Scientist: The target is TXN2, with this sequence: MALRQTAFKILNGKVWGQSLKCQQVVGRLHHGMQQRFIQTSLTNLDKFEVINIQDEKHFEEHVTQSKTPVVLDFHATWCGPCKLLAPRLEKVLSNHANPVNLVKVDVDKFEDLAIKYRVQGVPAIFAIKDGRVVDKFVGLKEEDIIEGFVEKLTS

The starting minibinder is: DEEHEYYYVYPAPARKKDREKRRRFLRRIIEALLNEEDRRRGLEILRRFEEEGESEEDYRELDELFRRNQ

This is the structural model for those sequences.
Amino acid sequence: MALRQTAFKILNGKVWGQSLKCQQVVGRLHHGMQQRFIQTSLTNLDKFEVINIQDEKHFEEHVTQSKTPVVLDFHATWCGPCKLLAPRLEKVLSNHANPVNLVKVDVDKFEDLAIKYRVQGVPAIFAIKDGRVVDKFVGLKEEDIIEGFVEKLTS
Amino acid sequence: DEEHEYYYVYPAPARKKDREKRRRFLRRIIEALLNEEDRRRGLEILRRFEEEGESEEDYRELDELFRRNQ
């Protein structure tokens, strides 16, 4: 459903314009919830980190040379579905028994990285193990799909 | 019916500024294509997006170009 809705919105514009309105409303509510990062740090129970890439060396350190599996999220500030997907990824990863870091890359700031990974649309999510891409998906996904994606990555 | 991942190249953002950023991103990807004809065709699609707006046919053509260059 969500995959089909997103595809038709882009191609036809007429079928899924309603999704854009919901995304805008969620964006405002999302700002009122920023306390969650502070809570995560204070609990010390969280084993995963959310890492926003600042340069290519930072990417090498947290993705290419990572000793643990990584979920790599290519996104953009203009991408409404990216804003809906991010909390779903964080929720799934925070509940997962094995620690898996979420690494976020802004495609407007790191165009060469997006090209290297052949990112042709956002959000684009890659499962990385030992520096290698082992799985990927594009577009907004439901939590159960994300759960399966992460489960395969850590098994 | 394959993943449809290429149909998500870019949802049409509501703001003109965001559409411009998306076009810049698409241009960089298209300019990186190795096939000269595909590169030329991709740039023509972007020109049409600017002048005539986005159409389903243009997105399908762009998706085919990206698939062929994967």

Colleague: The structures are predicted, and every verdict on binding is computed from their interfaces rather than measured.

Scientist: Would a binder with glutamate in place of Tyr6, phenylalanine in place of Tyr8, glutamate in place of Asp18 and tryptophan in place of Phe25 be preferred over the start?

Colleague: No, the start, our reference, is predicted to bind better. Its Tyr8 rests on target Ile10 and Val138, Asp18 on target Trp78, and Phe25 on target Val107 and Val119. The variant has no reliable placement, and no single mutation can be blamed.

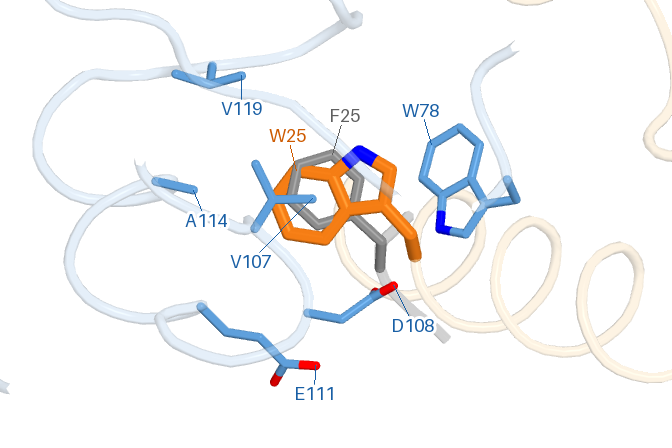
Tryptophan in place of Phe25 near target Trp78, Val107 and Val119, with the old side chain gray, the new one orange and target residues blue. The close-ups each come from a single predicted structure, whose polar contacts are dashed; the description keeps to bonds found in a majority of the models.

Scientist: Do glutamate in place of Asp18, tyrosine in place of Phe25, methionine in place of Arg28 and phenylalanine in place of Tyr59 make the binder less effective?

Colleague: Yes, it is predicted to be less effective. Arg28, in binder helix 2, forms a salt bridge with target Glu111, which uncharged methionine cannot do. That may contribute, but the mutations come together and the variant's position is uncertain.

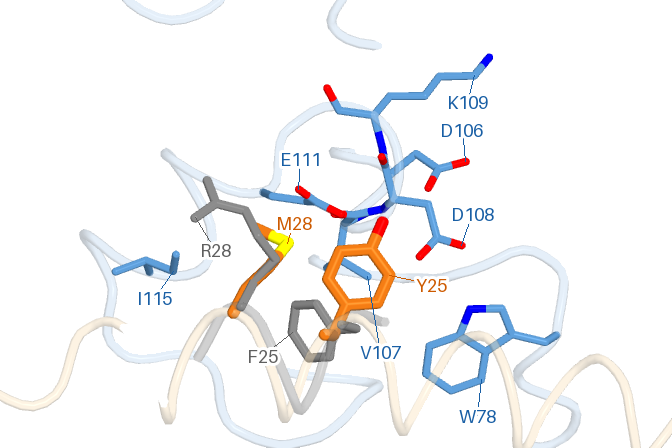
Tyrosine in place of Phe25 and methionine in place of Arg28, laid onto the earlier pose near target Trp78, Val107 and Glu111.

Scientist: How would you sort glutamine in place of Tyr6: stronger binder, weaker binder or no change?

Colleague: Essentially no predicted change. Tyr6, in binder helix 1, has no consistent target contact, and glutamine only grazes target Val138. The binder shifts, bringing its Tyr8 against target Gln120 without evident benefit.

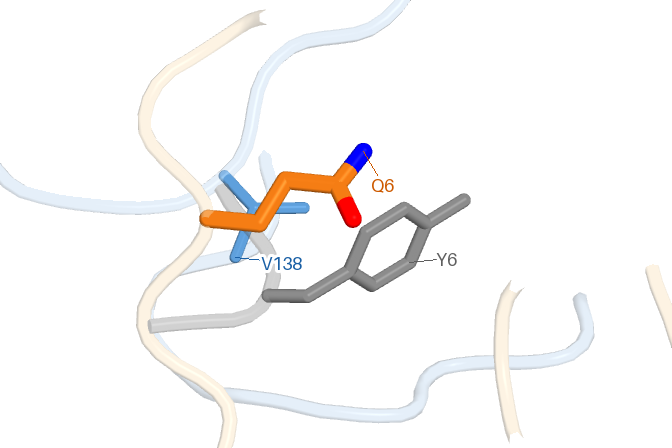
Glutamine in place of Tyr6 near target Val138, with the old binder laid onto the new pose.

Scientist: Would phenylalanine in place of Tyr8, alone, be preferred over the reference?

Colleague: No, neither is predicted to bind better. Without its hydroxyl, this loop residue leaves target Ile10 and Val138 and only brushes target Gln120 and Gly121 in a shifted pose. The original packing seems dispensable.

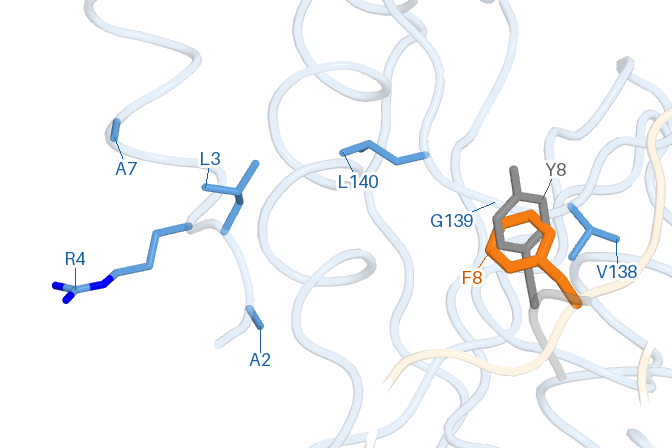
Phenylalanine in place of Tyr8, with target Ala7, Val138 and Leu140.

Scientist: Is the binder less effective with methionine in place of Glu5, glutamine in place of both Lys21 and Arg28, and tyrosine in place of Phe25?

Colleague: Yes, predicted binding is weaker, so the start remains the reference. No dependable pose emerges. Binder Lys21 originally lies against target Trp78, Arg28 again loses its charge, and tyrosine adds a hydroxyl to a ring that sits against target valines. Any of these could matter.

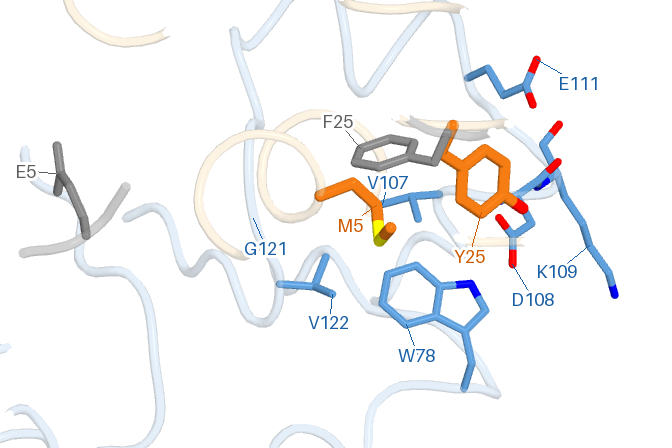
Tyrosine in place of Phe25 and methionine in place of Glu5, laid onto the earlier pose with target Trp78, Val107 and Val122.

Scientist: Take glutamine in place of Tyr6, methionine in place of Tyr7, phenylalanine in place of Tyr8 and phenylalanine in place of Leu33. Stronger, weaker or unchanged?

Colleague: Far stronger in the prediction, and this becomes the reference. The binder repositions, with Met7 against target Gly121 and Phe8 against target Trp78 and Gly121. Phe33, in helix 2, meets target Ile115, Arg118 and Gln120, whereas leucine had no steady partner. Binder Gln6 has no lasting contact. The new nonpolar packing plausibly helps, but the credit belongs to the combination, as the mutations at 6 and 8 were each neutral alone.

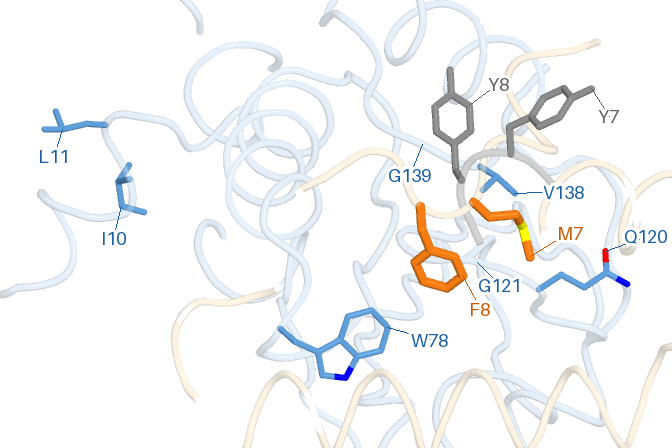
Phenylalanine in place of Tyr8 and methionine in place of Tyr7, with target Trp78, Gly121 and Val138.

Scientist: Would aspartate in place of Pro13 be preferred over this new reference?

Colleague: No, their predicted binding is about equal. The proline, in the binder's loop, leans on target Trp78, while aspartate finds no regular partner. The pose shifts and binder Phe8 also leaves Trp78, so neither contact appears essential.

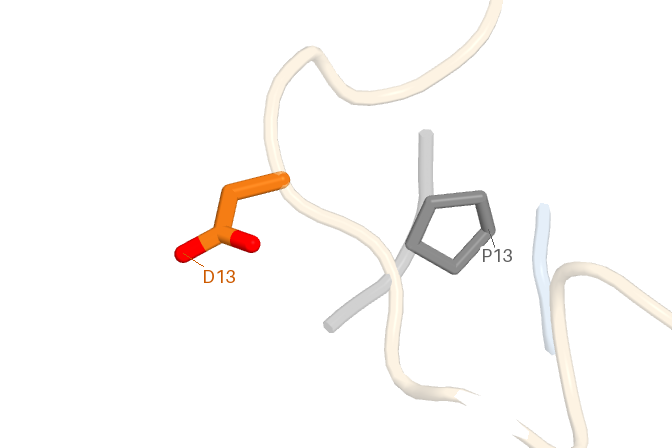
Aspartate in place of Pro13, with the old binder laid onto the new pose and no target residue near enough to draw.

Scientist: Does histidine in place of Phe25 render the binder less effective?

Colleague: No, it is modelled as about equally effective. Histidine keeps a flat ring against target Trp78 and Val107 and adds a hydrogen bond to the backbone of target Gln120. The cost of burying a more polar ring may offset that bond. Phe25 stays.

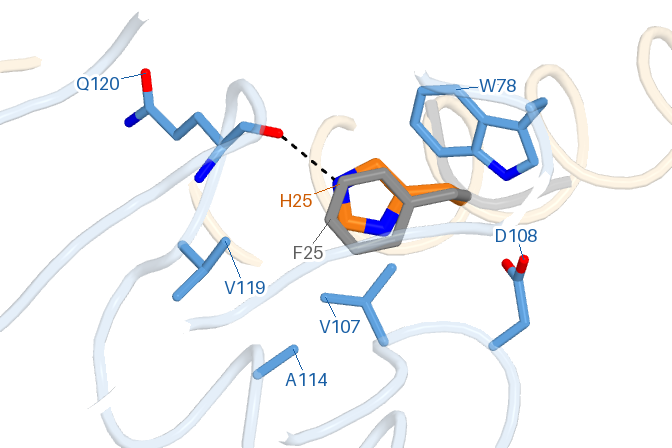
Histidine in place of Phe25, with target Trp78, Val107 and Gln120.

Scientist: Where does serine in place of Ile29 fall: stronger, weaker or no change?

Colleague: It is a stronger predicted binder and becomes the reference. Both side chains reach from helix 2 to target Gln120, but serine also hydrogen-bonds to its backbone. As the pose shifts, binder Phe25 gains target Gln120 and Gly121, and Phe8 trades target Trp78 for Val138. Binder Arg28 loses a salt bridge to target Asp112, and Ala32 leaves target Ile115. A smaller residue may let the helix settle more favorably.

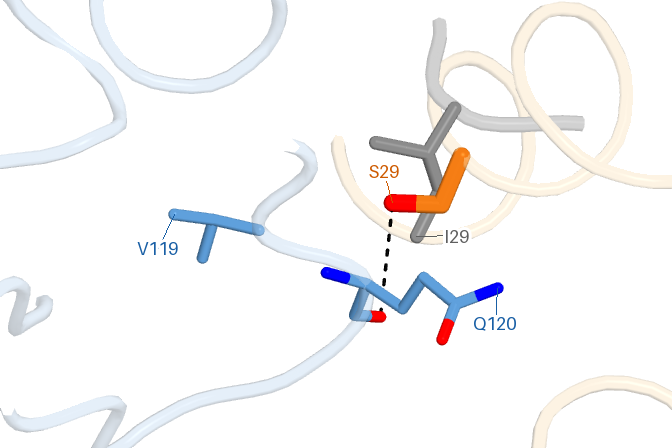
Serine in place of Ile29, beside target Val119 and Gln120.

Scientist: Would a variant with tryptophan in place of Ala12 be preferred for engaging the target?

Colleague: Yes, it is predicted to bind better and takes over as the reference. Alanine makes no steady contact from the loop, whereas the broad indole ring reaches target Trp78, Cys79 and Pro81, a largely nonpolar patch. Binder Glu5 and Gln6 also gain hydrogen bonds to the backbone of target Leu140. These gains apparently outweigh binder Tyr10 leaving target Pro81 and Lys21 leaving target Trp78.

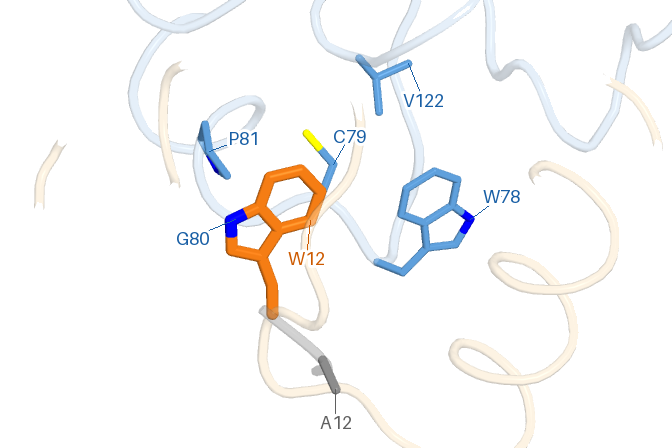
Tryptophan in place of Ala12, with target Trp78, Cys79 and Pro81.

Scientist: Does leucine in place of Ala14 make the binder less effective?

Colleague: Yes, far less effective by prediction. Alanine only skims target Trp78, and leucine presses against it. However, binder Trp12 loses target Trp78 and Cys79 while picking up Gly80, and Gln6 loses its bond to target Leu140. Leucine may compete with its loop neighbor for the same surface, so that an added contact displaces more useful ones.

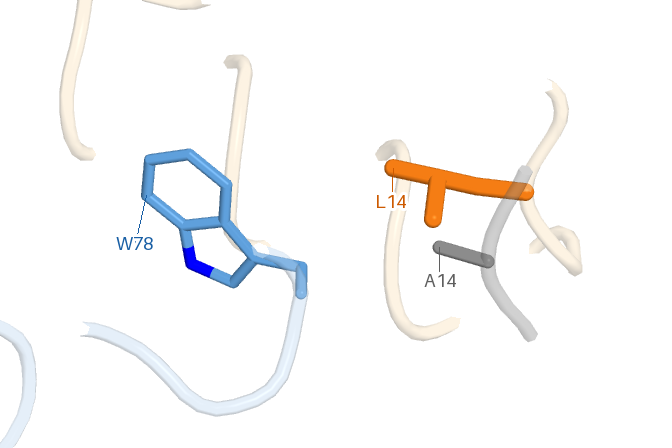
Leucine in place of Ala14, beside target Trp78.

Scientist: Is glutamate in place of Asp18, by itself, stronger, weaker or unchanged?

Colleague: Far weaker, as computed. From helix 2, Asp18 hydrogen-bonds to target Thr77 and lies against target Trp78. Glutamate hardly engages either, and the bonds from binder Glu5 and Gln6 to target Leu140 disappear. The charge is the same, so the extra methylene probably spoils the fit.

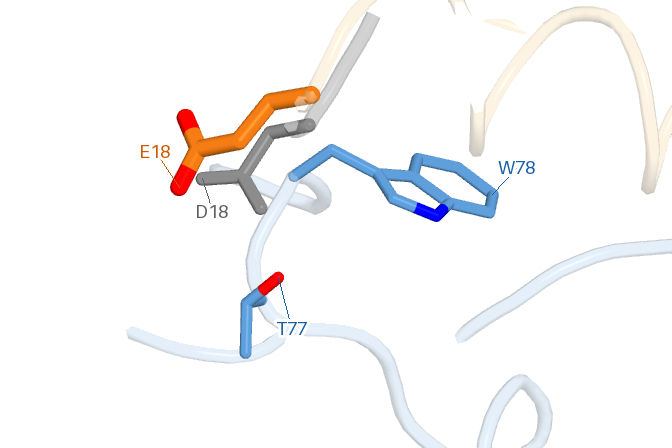
Glutamate in place of Asp18, with target Thr77 and Trp78.

Scientist: Would putting leucine back in place of Phe33 be preferred over the reference?

Colleague: No, neither has a predicted advantage, and Phe33 stays. Leucine covers the same target residues, Ile115, Arg118 and Gln120, and adds a hydrogen bond from its backbone to that arginine. In this setting, a nonpolar side chain seems sufficient without being aromatic.

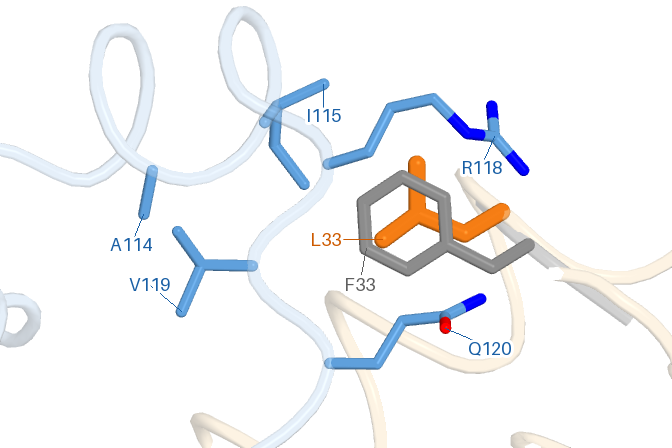
Leucine in place of Phe33, with target Ile115, Arg118 and Gln120.

Scientist: Does restoring isoleucine in place of Ser29 leave the binder less effective?

Colleague: Yes, it is expected to bind less well. In the current reference, serine only grazes target Val119 and Gln120, so its earlier hydrogen bond is an unlikely explanation. Isoleucine sits against Gln120 and binder Arg28 regains target Asp112, but binder Glu5 and Gln6 lose their bonds to target Leu140, and Phe8 leaves target Val138. Both directions of this swap suggest that small size matters here.

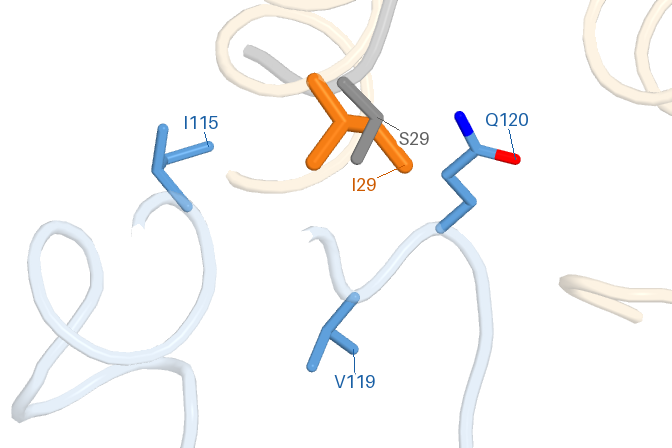
Isoleucine in place of Ser29, with target Ile115, Val119 and Gln120.

Scientist: Which bin takes serine in place of Asn69: stronger, weaker or no change?

Colleague: No appreciable change in predicted binding, so Asn69 stays. In binder helix 4, asparagine makes only glancing contact with target Arg118 and Gln120, while serine hydrogen-bonds to Gln120. That bond may do little more than replace one with water.

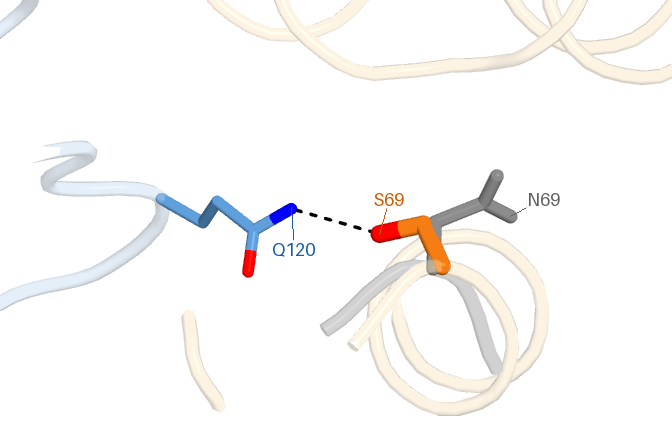
Serine in place of Asn69, beside target Gln120.

Scientist: Would leucine in place of Gln6 be preferred?

Colleague: No, the reference is predicted to bind far better. Glutamine's amide bonds to the backbone of target Leu140, which leucine's side chain cannot do, and leucine finds no stable contact instead. Backbone bonds from binder Glu5 to target Leu140 and from binder Phe8 to target Val122 also go, and Trp12 leaves target Trp78. Although glutamine made no difference in the starting design, it now appears to anchor this stretch.

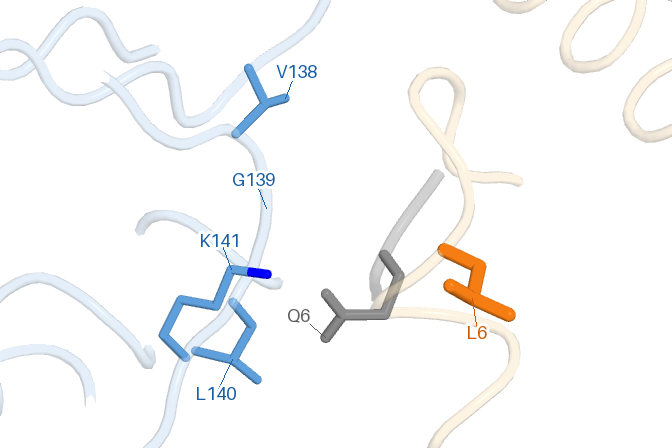
Leucine in place of Gln6, with target Val138, Gly139, Leu140 and Lys141.

Scientist: Does glutamine in place of Asp18 render the binder less effective?

Colleague: Yes, far less effective in the prediction. Glutamine still touches target Trp78 but lacks the hydrogen bond to target Thr77. Binder Gln6 also loses its bond to target Leu140, and Val9 leaves target Trp78. Both longer replacements, charged and neutral, fare badly, which suggests that aspartate's short reach suits this site.

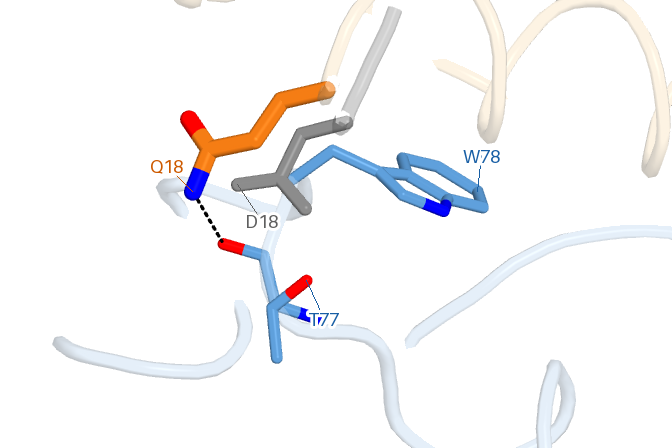
Glutamine in place of Asp18, with target Thr77 and Trp78.

Scientist: Which design comes out best overall?

Colleague: The one carrying Gln6, Met7, Phe8, Trp12, Ser29 and Phe33, which has a confidently modelled interface and is predicted to bind far better than the start. Its sequence is: DEEHEQMFVYPWPARKKDREKRRRFLRRSIEAFLNEEDRRRGLEILRRFEEEGESEEDYRELDELFRRNQ

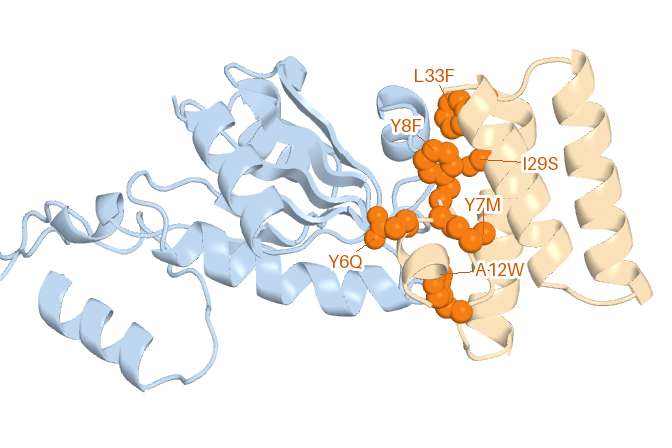
The whole final complex, with the target pale blue, the binder pale orange and side chains that differ from the start as orange spheres.

Scientist: What does this target want from a binder?

Colleague: The predictions favor nonpolar packing alongside precisely placed hydrogen bonds. Around target Trp78, they favor a large aromatic residue at binder position 12 and a short aspartate at 18 that bonds to target Thr77. They also favor glutamine at 6, bonding to the backbone of target Leu140, with binder Glu5 and Phe8 pairing backbone to backbone with target Leu140 and Val122.

Along helix 2, the favored pattern is a ring at 25, either phenylalanine or histidine, a small residue at 29, and phenylalanine or leucine at 33. Binder Arg28 keeps its salt bridge to target Glu111, though no variant isolates its value.

The predictions argue against leucine's bulk at 14, isoleucine's at 29, a longer side chain at 18 and a nonpolar replacement for Gln6. Each of those mutations costs the bond between binder Gln6 and target Leu140, so judge a local gain by what it disturbs across the rest of the interface.